Designing a nanobody against an ArpU family regulator

The target is an ArpU family phage packaging and lysis transcriptional regulator from Paenibacillus, possibly just one domain of it.

Target sequence: MVVITEDKLEWRRVKNVFMKYKENELYLKESDLPKVTENYQLSMTFQGTEIHFTPEYKLKIQEAKRYNAAVVTCVNRLSEMERKIIIPSYMGNDYIPPWQIFEQLHIGRTQFYTLKSKAIGKLYVLFQTENLK

Starting nanobody: QVQLQESGGGLVQAGGSLRLSCAASGSIFSIERMGWYRQAPGKQRELVAHSFEFHPPKYADSVKGRFTISRDNAKNTVYLQMNSLKPEDTAVYYCNALVAPTPYSEDDYWGQGTQVTVSS

Predicted structure:
Amino acid sequence: MVVITEDKLEWRRVKNVFMKYKENELYLKESDLPKVTENYQLSMTFQGTEIHFTPEYKLKIQEAKRYNAAVVTCVNRLSEMERKIIIPSYMGNDYIPPWQIFEQLHIGRTQFYTLKSKAIGKLYVLFQTENLK
Amino acid sequence: QVQLQESGGGLVQAGGSLRLSCAASGSIFSIERMGWYRQAPGKQRELVAHSFEFHPPKYADSVKGRFTISRDNAKNTVYLQMNSLKPEDTAVYYCNALVAPTPYSEDDYWGQGTQVTVSS
Repeated sequence: MVVITEDKLEWRRVKNVFMKYKENELYLKESDLPKVTENYQLSMTFQGTEIHFTPEYKLKIQEAKRYNAAVVTCVNRLSEMERKIIIPSYMGNDYIPPWQIFEQLHIGRTQFYTLKSKAIGKLYVLFQTENLK
Repeated sequence: QVQLQESGGGLVQAGGSLRLSCAASGSIFSIERMGWYRQAPGKQRELVAHSFEFHPPKYADSVKGRFTISRDNAKNTVYLQMNSLKPEDTAVYYCNALVAPTPYSEDDYWGQGTQVTVSS
């Protein structure tokens, strides 16, 4: 039996945070979604909330904004190369196959997955620090 | 070792429905993408639908509105609900998946195919 259980748990928990991130985008306007800057960092700017929503729906919007801003903050703490892997993998609107990502980065397949695994490990710690689950 | 097992093919009259299933088994760390391709006699294999973990599904134009792909991540299984079937849908349908057996590799895997035949 190969023991890779710790990596699998880390990947599962990190992926769950990104799944909630994508779910939360359903409550956000397009203008609220992060934009990629020239250093491959994410920038979020929030607009006001429509006053005709119920207090419960307004709370869902605020929680979605707070959660997703925290995810963006954690992702921005990765190295530039790690962000160039993580952002297109989990945070974009369109699927980008892994080979396209590592080809555009001019790195080999092995290096790509090593860097991705390292980034996932960092995010596992960072997301726990921010109470993201 | 990763294996894909299709089921649900068969003979159906035009206008009918079928539901295809494909289960992935073996050494699976994660599955990035699952989907269906089809190949009619004398034609090239073509994409029918992809299901992604973090993105909306993608469909060929010829099946939009009639076919629905869905995924059960707990069972590593993808489904293709095919409604309003036409004779032009007759083909061998192949399951395809981008599977990571470990965190350090991903590869495409293919099923053996299941025949769908739509009679007029």

The site spans helical residues from Asp7 to Lys22, a stretch from Ser89 to Pro98 that includes a loop, and further helical residues from Arg109 to Ser117. The nanobody meets it with all three binding loops, CDR1 to CDR3. Numbering is sequential along each chain, not by an antibody scheme.

Nothing here is measured in a lab: structures and outcomes alike are computed. Each trial makes one replacement in the nanobody and is compared with the best design so far.

Problem: What does Phe52→Tyr do in CDR2?

Solution: Predicted binding is about the same, so Phe52 stays. Either ring rests against the target's Tyr95, and the added hydroxyl finds no partner on the target. A new contact between the binder's Tyr104 and the target's Ser117 brings no evident benefit.

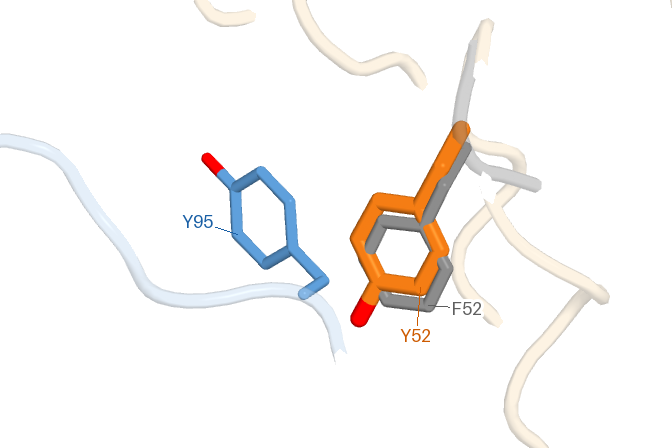
Phe52→Tyr beside the target's Tyr95, with the old side chain gray, the new one orange and target residues blue. Each close-up shows one of several predicted models, with close polar atoms joined by dashes; the text goes by what most predictions agree on, which may be fewer bonds.

Problem: How does Phe52→Trp fare at the same position?

Solution: It is a far poorer predicted binder and is dropped. The complex cannot be modelled reliably, leaving no new contacts to inspect. Since Phe and Tyr both fit beside the target's Tyr95, the double ring may be too bulky.

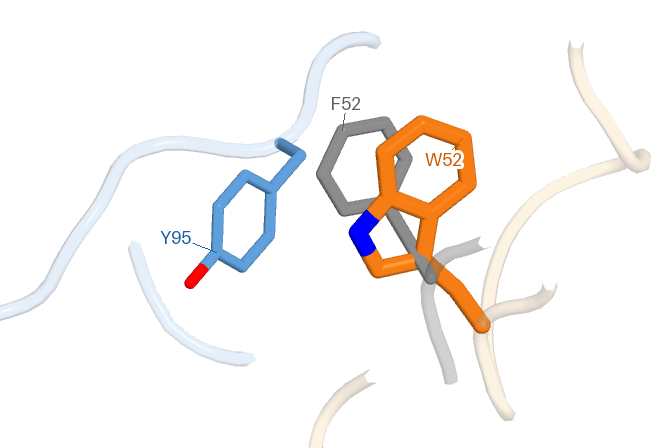
Phe52→Trp with the target's Tyr95.

Problem: What follows from Ser30→Asp in CDR1?

Solution: The design is predicted to bind more tightly, and Asp30 is carried forward. Serine only grazes the target's Lys15, whereas aspartate lies against it and forms a salt bridge. That pairing of opposite charges probably explains the gain, even though the binder's Glu53 loses its packing against the same lysine.

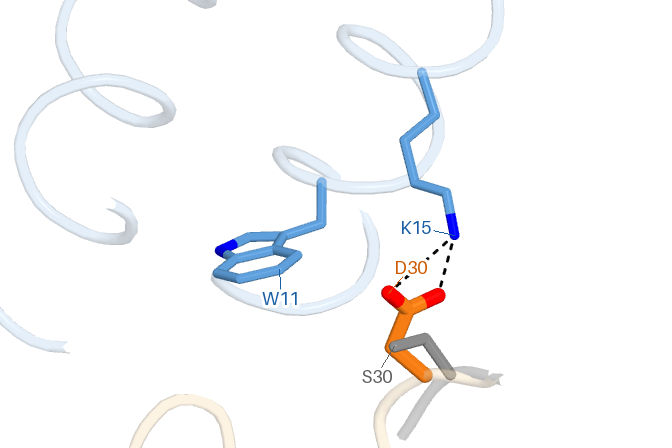
Ser30→Asp with the target's Trp11 and Lys15.

Problem: Does Asp107→Ile in CDR3 make a difference?

Solution: The calculation shows no real preference, and Asp107 remains. Aspartate only brushes the target's Arg109, and isoleucine has no consistent target contact. Elsewhere, the binder's Asp30 gains a hydrogen bond to the target's Trp11, while the binder's Glu106 loses its backbone hydrogen bond to Arg109.

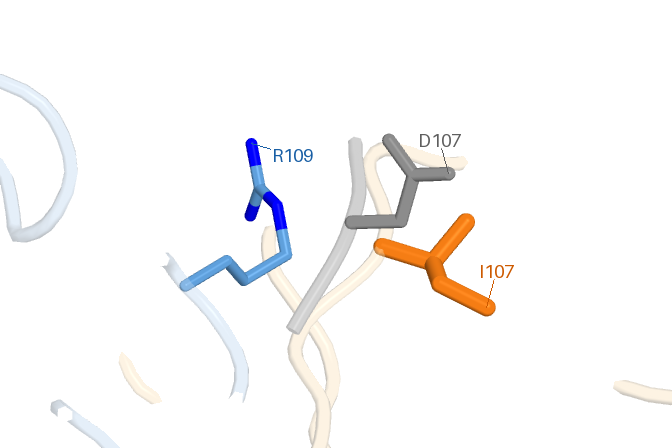
Asp107→Ile with the target's Arg109.

Problem: What happens with Arg33→Val in CDR1?

Solution: It is predicted to destabilize the complex greatly and is set aside. Both side chains touch the target's Tyr95. Meanwhile, the binder's His55 loses a hydrogen bond to the backbone of the target's Gly92, and Asp30 gains one to the target's Trp11. These small shifts do not explain so large a drop.

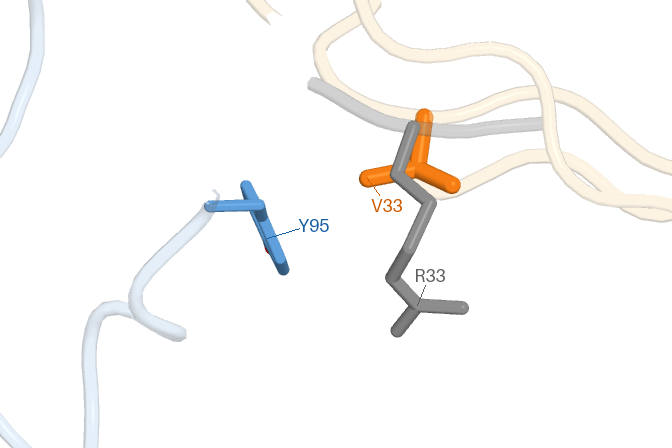
Arg33→Val with the target's Tyr95.

Problem: What is the effect of Phe54→Gly in CDR2?

Solution: The variant is predicted to bind much more weakly, so Phe54 is retained. Its ring nestles among the target's Lys15, Phe18, Met19 and Tyr90, and with glycine no dependable binding arrangement emerges. Removing the side chain presumably uncovers this largely hydrophobic patch and may also loosen the loop.

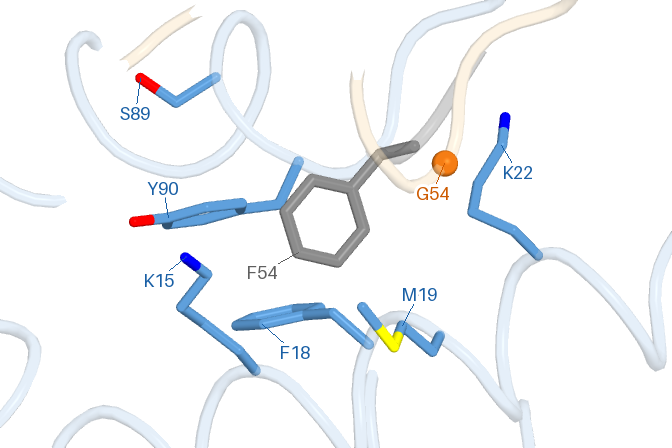
Phe54→Gly, laid onto the earlier design's pose, with the target's Lys15, Phe18, Met19 and Tyr90.

Problem: And Glu53→Ile, one position along?

Solution: Predicted binding hardly moves, and Glu53 stays. Isoleucine keeps the contact with the target's Met19 but gives up a salt bridge to its Lys15. That bridge may be dispensable because the binder's Asp30 already pairs with the lysine.

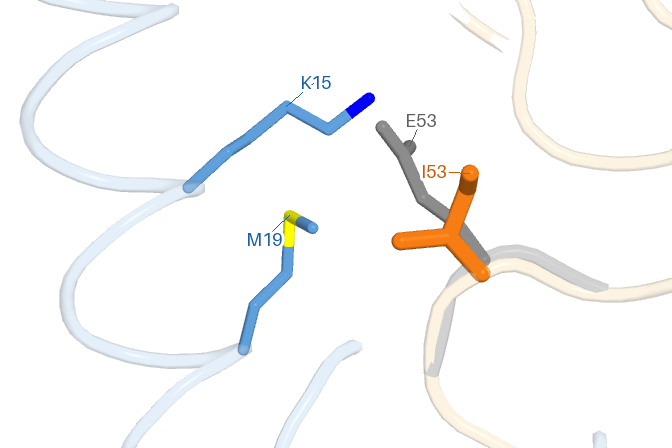
Glu53→Ile with the target's Lys15 and Met19.

Problem: What does Asp30→Lys do in CDR1?

Solution: It is strongly disfavored by the calculation and is discarded. No trustworthy model of the complex results. Aspartate forms a salt bridge with the target's Lys15, so another lysine here would likely turn attraction into repulsion. The order at this position, acidic over neutral over basic, fits that reading.

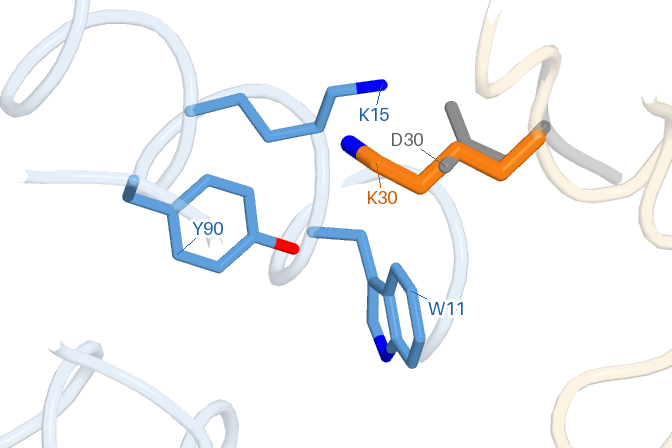
Asp30→Lys, laid onto the earlier design's pose, with the target's Trp11, Lys15 and Tyr90.

Problem: How does Glu106→Ala play out in CDR3?

Solution: This is a better predicted binder and becomes the best design so far. Alanine gives up a hydrogen bond to the target's Tyr113 but still sits against that ring and keeps the backbone hydrogen bond to Arg109. The binder's Asp107 now forms a salt bridge with that arginine, while its Glu32 and Glu53 lose packing against the target's Tyr95 and Met19, respectively. Perhaps a small side chain lets the loop settle more comfortably.

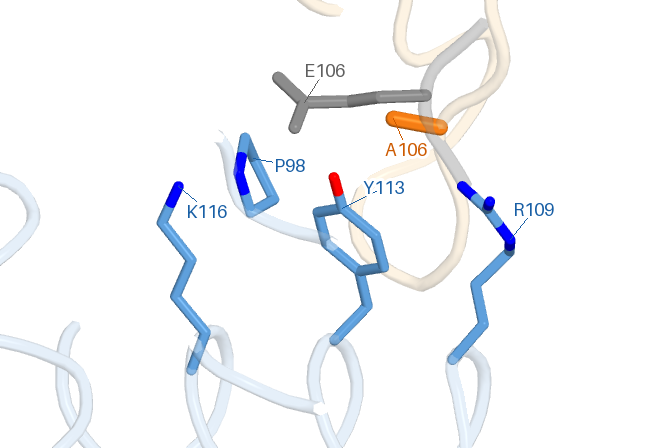
Glu106→Ala with the target's Pro98, Arg109, Tyr113 and Lys116.

Problem: What comes of Leu98→Tyr in CDR3?

Solution: The design is predicted to bind about as well as before, so Leu98 is kept. Tyrosine preserves the contact with the target's Pro98 and adds hydrogen bonds to its Arg109 and Tyr113. Such bonds need not pay off, possibly because polar groups must shed water to form them.

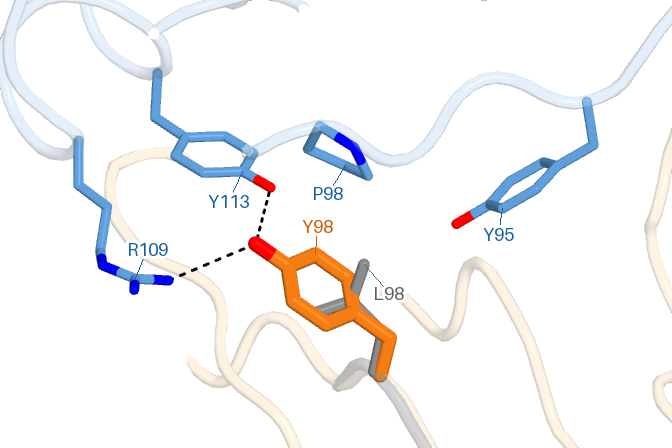
Leu98→Tyr with the target's Pro98, Arg109 and Tyr113.

Problem: How does Asp107→Thr compare in CDR3?

Solution: It is neither favored nor disfavored by the calculation, and Asp107 stays. Threonine trades the salt bridge with the target's Arg109 for a glancing contact. The bridge therefore seems to contribute little, and it is unlikely to explain the gain from Ala106 by itself.

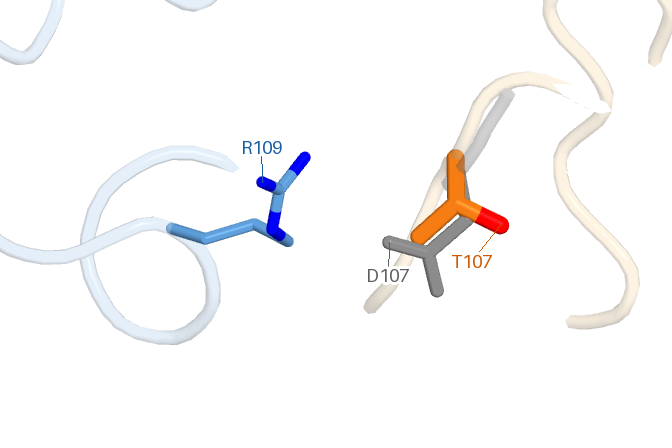
Asp107→Thr with the target's Arg109.

Problem: What does Glu32→Asp change in CDR1?

Solution: It is predicted to stabilize the complex, and Asp32 joins the best design so far. Glutamate reaches the target's Lys116 for a salt bridge. Aspartate, one carbon shorter, instead packs against the target's Tyr95 and hydrogen-bonds to it, while the binder's Arg33 loses its own hydrogen bond to that tyrosine. The charge is unchanged, so the benefit probably comes from where the shorter side chain places it.

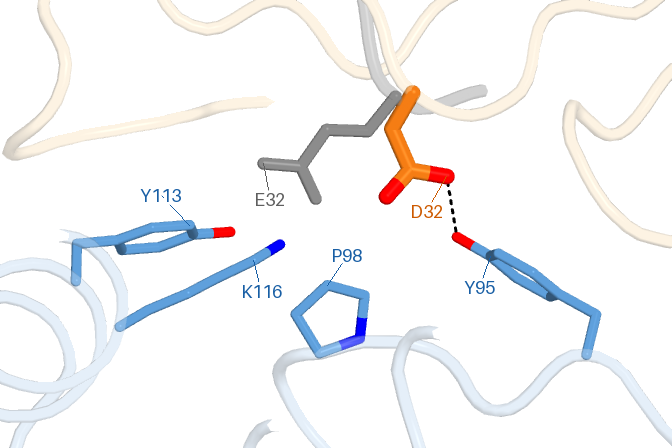
Glu32→Asp with the target's Tyr95 and Lys116.

Problem: What is the result of His55→Lys in CDR2?

Solution: The variant is predicted to bind far worse, and His55 remains. Histidine lies against the target's Asp94 and Tyr95. Lysine keeps both contacts, adds Asn93 and hydrogen-bonds to the backbone of Ser89. The binder's Arg33 and Glu53 also gain contacts, so the interactions offer no clear explanation for the loss.

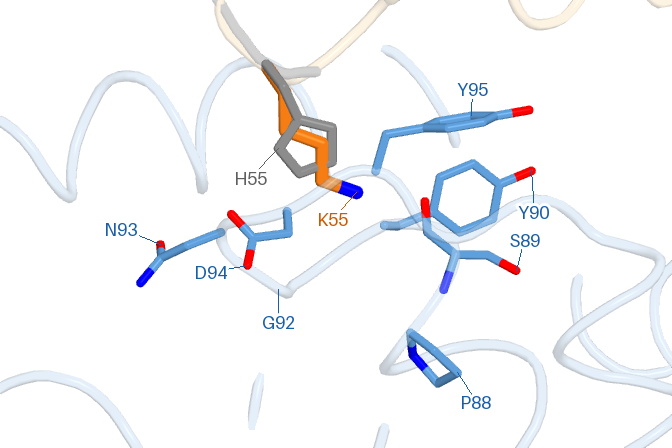
His55→Lys with the target's Ser89, Asn93, Asp94 and Tyr95.

Problem: What does Phe52→Tyr do alongside Asp30, Asp32 and Ala106?

Solution: Predicted binding is again essentially unchanged, and Phe52 stays. Both rings lean on the target's Tyr95, suggesting that the hydroxyl matters little in either setting.

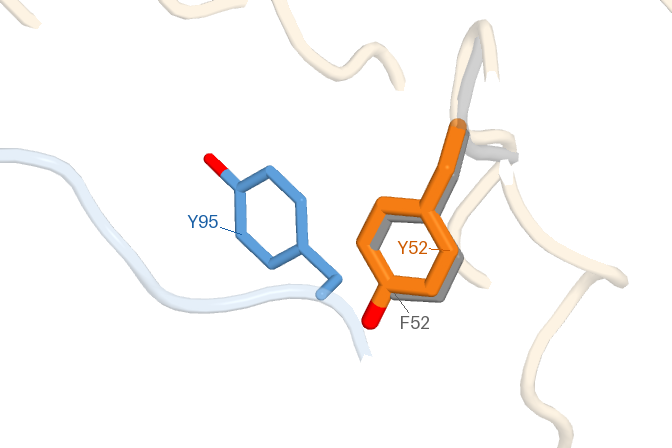
Phe52→Tyr with the target's Tyr95.

Problem: How does Pro103→Val fare in CDR3?

Solution: It is an about equally good predicted binder and is not adopted. Valine keeps the contact with the target's Trp11 but loses a backbone hydrogen bond to its Ser117. A compact nonpolar side chain against the tryptophan appears to be enough.

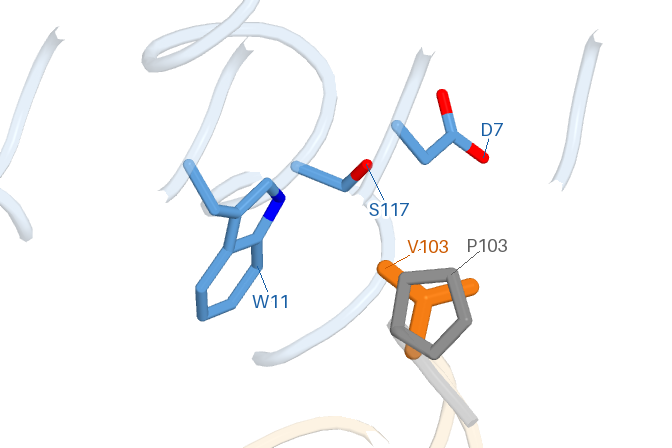
Pro103→Val with the target's Trp11 and Ser117.

Problem: What happens with Asp32→Trp in CDR1?

Solution: The design is predicted to bind much more weakly, so Asp32 stays. Tryptophan abandons the target's Tyr95 and lies against its Trp11 and Tyr113 instead. The binder's Arg33 regains its hydrogen bond to Tyr95, but Asp30 loses its packing against Trp11. The large ring may crowd a space that suits a short acidic residue.

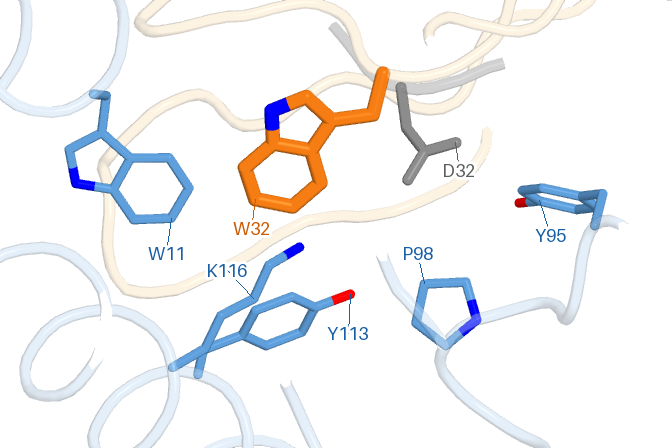
Asp32→Trp with the target's Trp11, Tyr95 and Tyr113.

The best design overall carries Ser30→Asp + Glu32→Asp + Glu106→Ala. It is predicted to bind far better than the starting nanobody, and its interface is modelled with confidence.

Final sequence: QVQLQESGGGLVQAGGSLRLSCAASGSIFDIDRMGWYRQAPGKQRELVAHSFEFHPPKYADSVKGRFTISRDNAKNTVYLQMNSLKPEDTAVYYCNALVAPTPYSADDYWGQGTQVTVSS

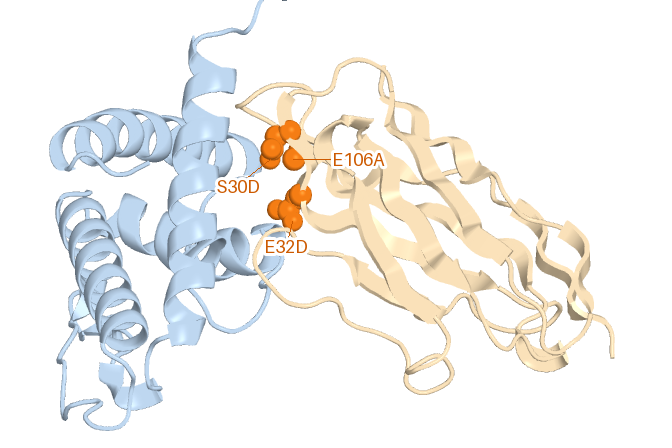
The whole final complex, with the target pale blue, the binder pale orange and the side chains that differ from the start as orange spheres.

For this target, the predictions favor Phe54 on the patch around the target's Phe18, Met19 and Tyr90, and Asp30 beside its Lys15. Around the target's Tyr95, they favor the short Asp32, Arg33, His55 and a single aromatic ring at binder position 52. Against the target's Tyr113, the small Ala106 is preferred to glutamate. The binder's Ile28 and Phe29 contact the target's first helix but go untested, while positions 53, 98, 103 and 107 tolerate the replacements tried.

The calculation argues against lysine at binder positions 30 and 55, tryptophan at 32 and 52, valine at 33 and glycine at 54. Extra contacts alone are a poor guide: the predictions seem to favor side chains whose size and charge suit their particular spot.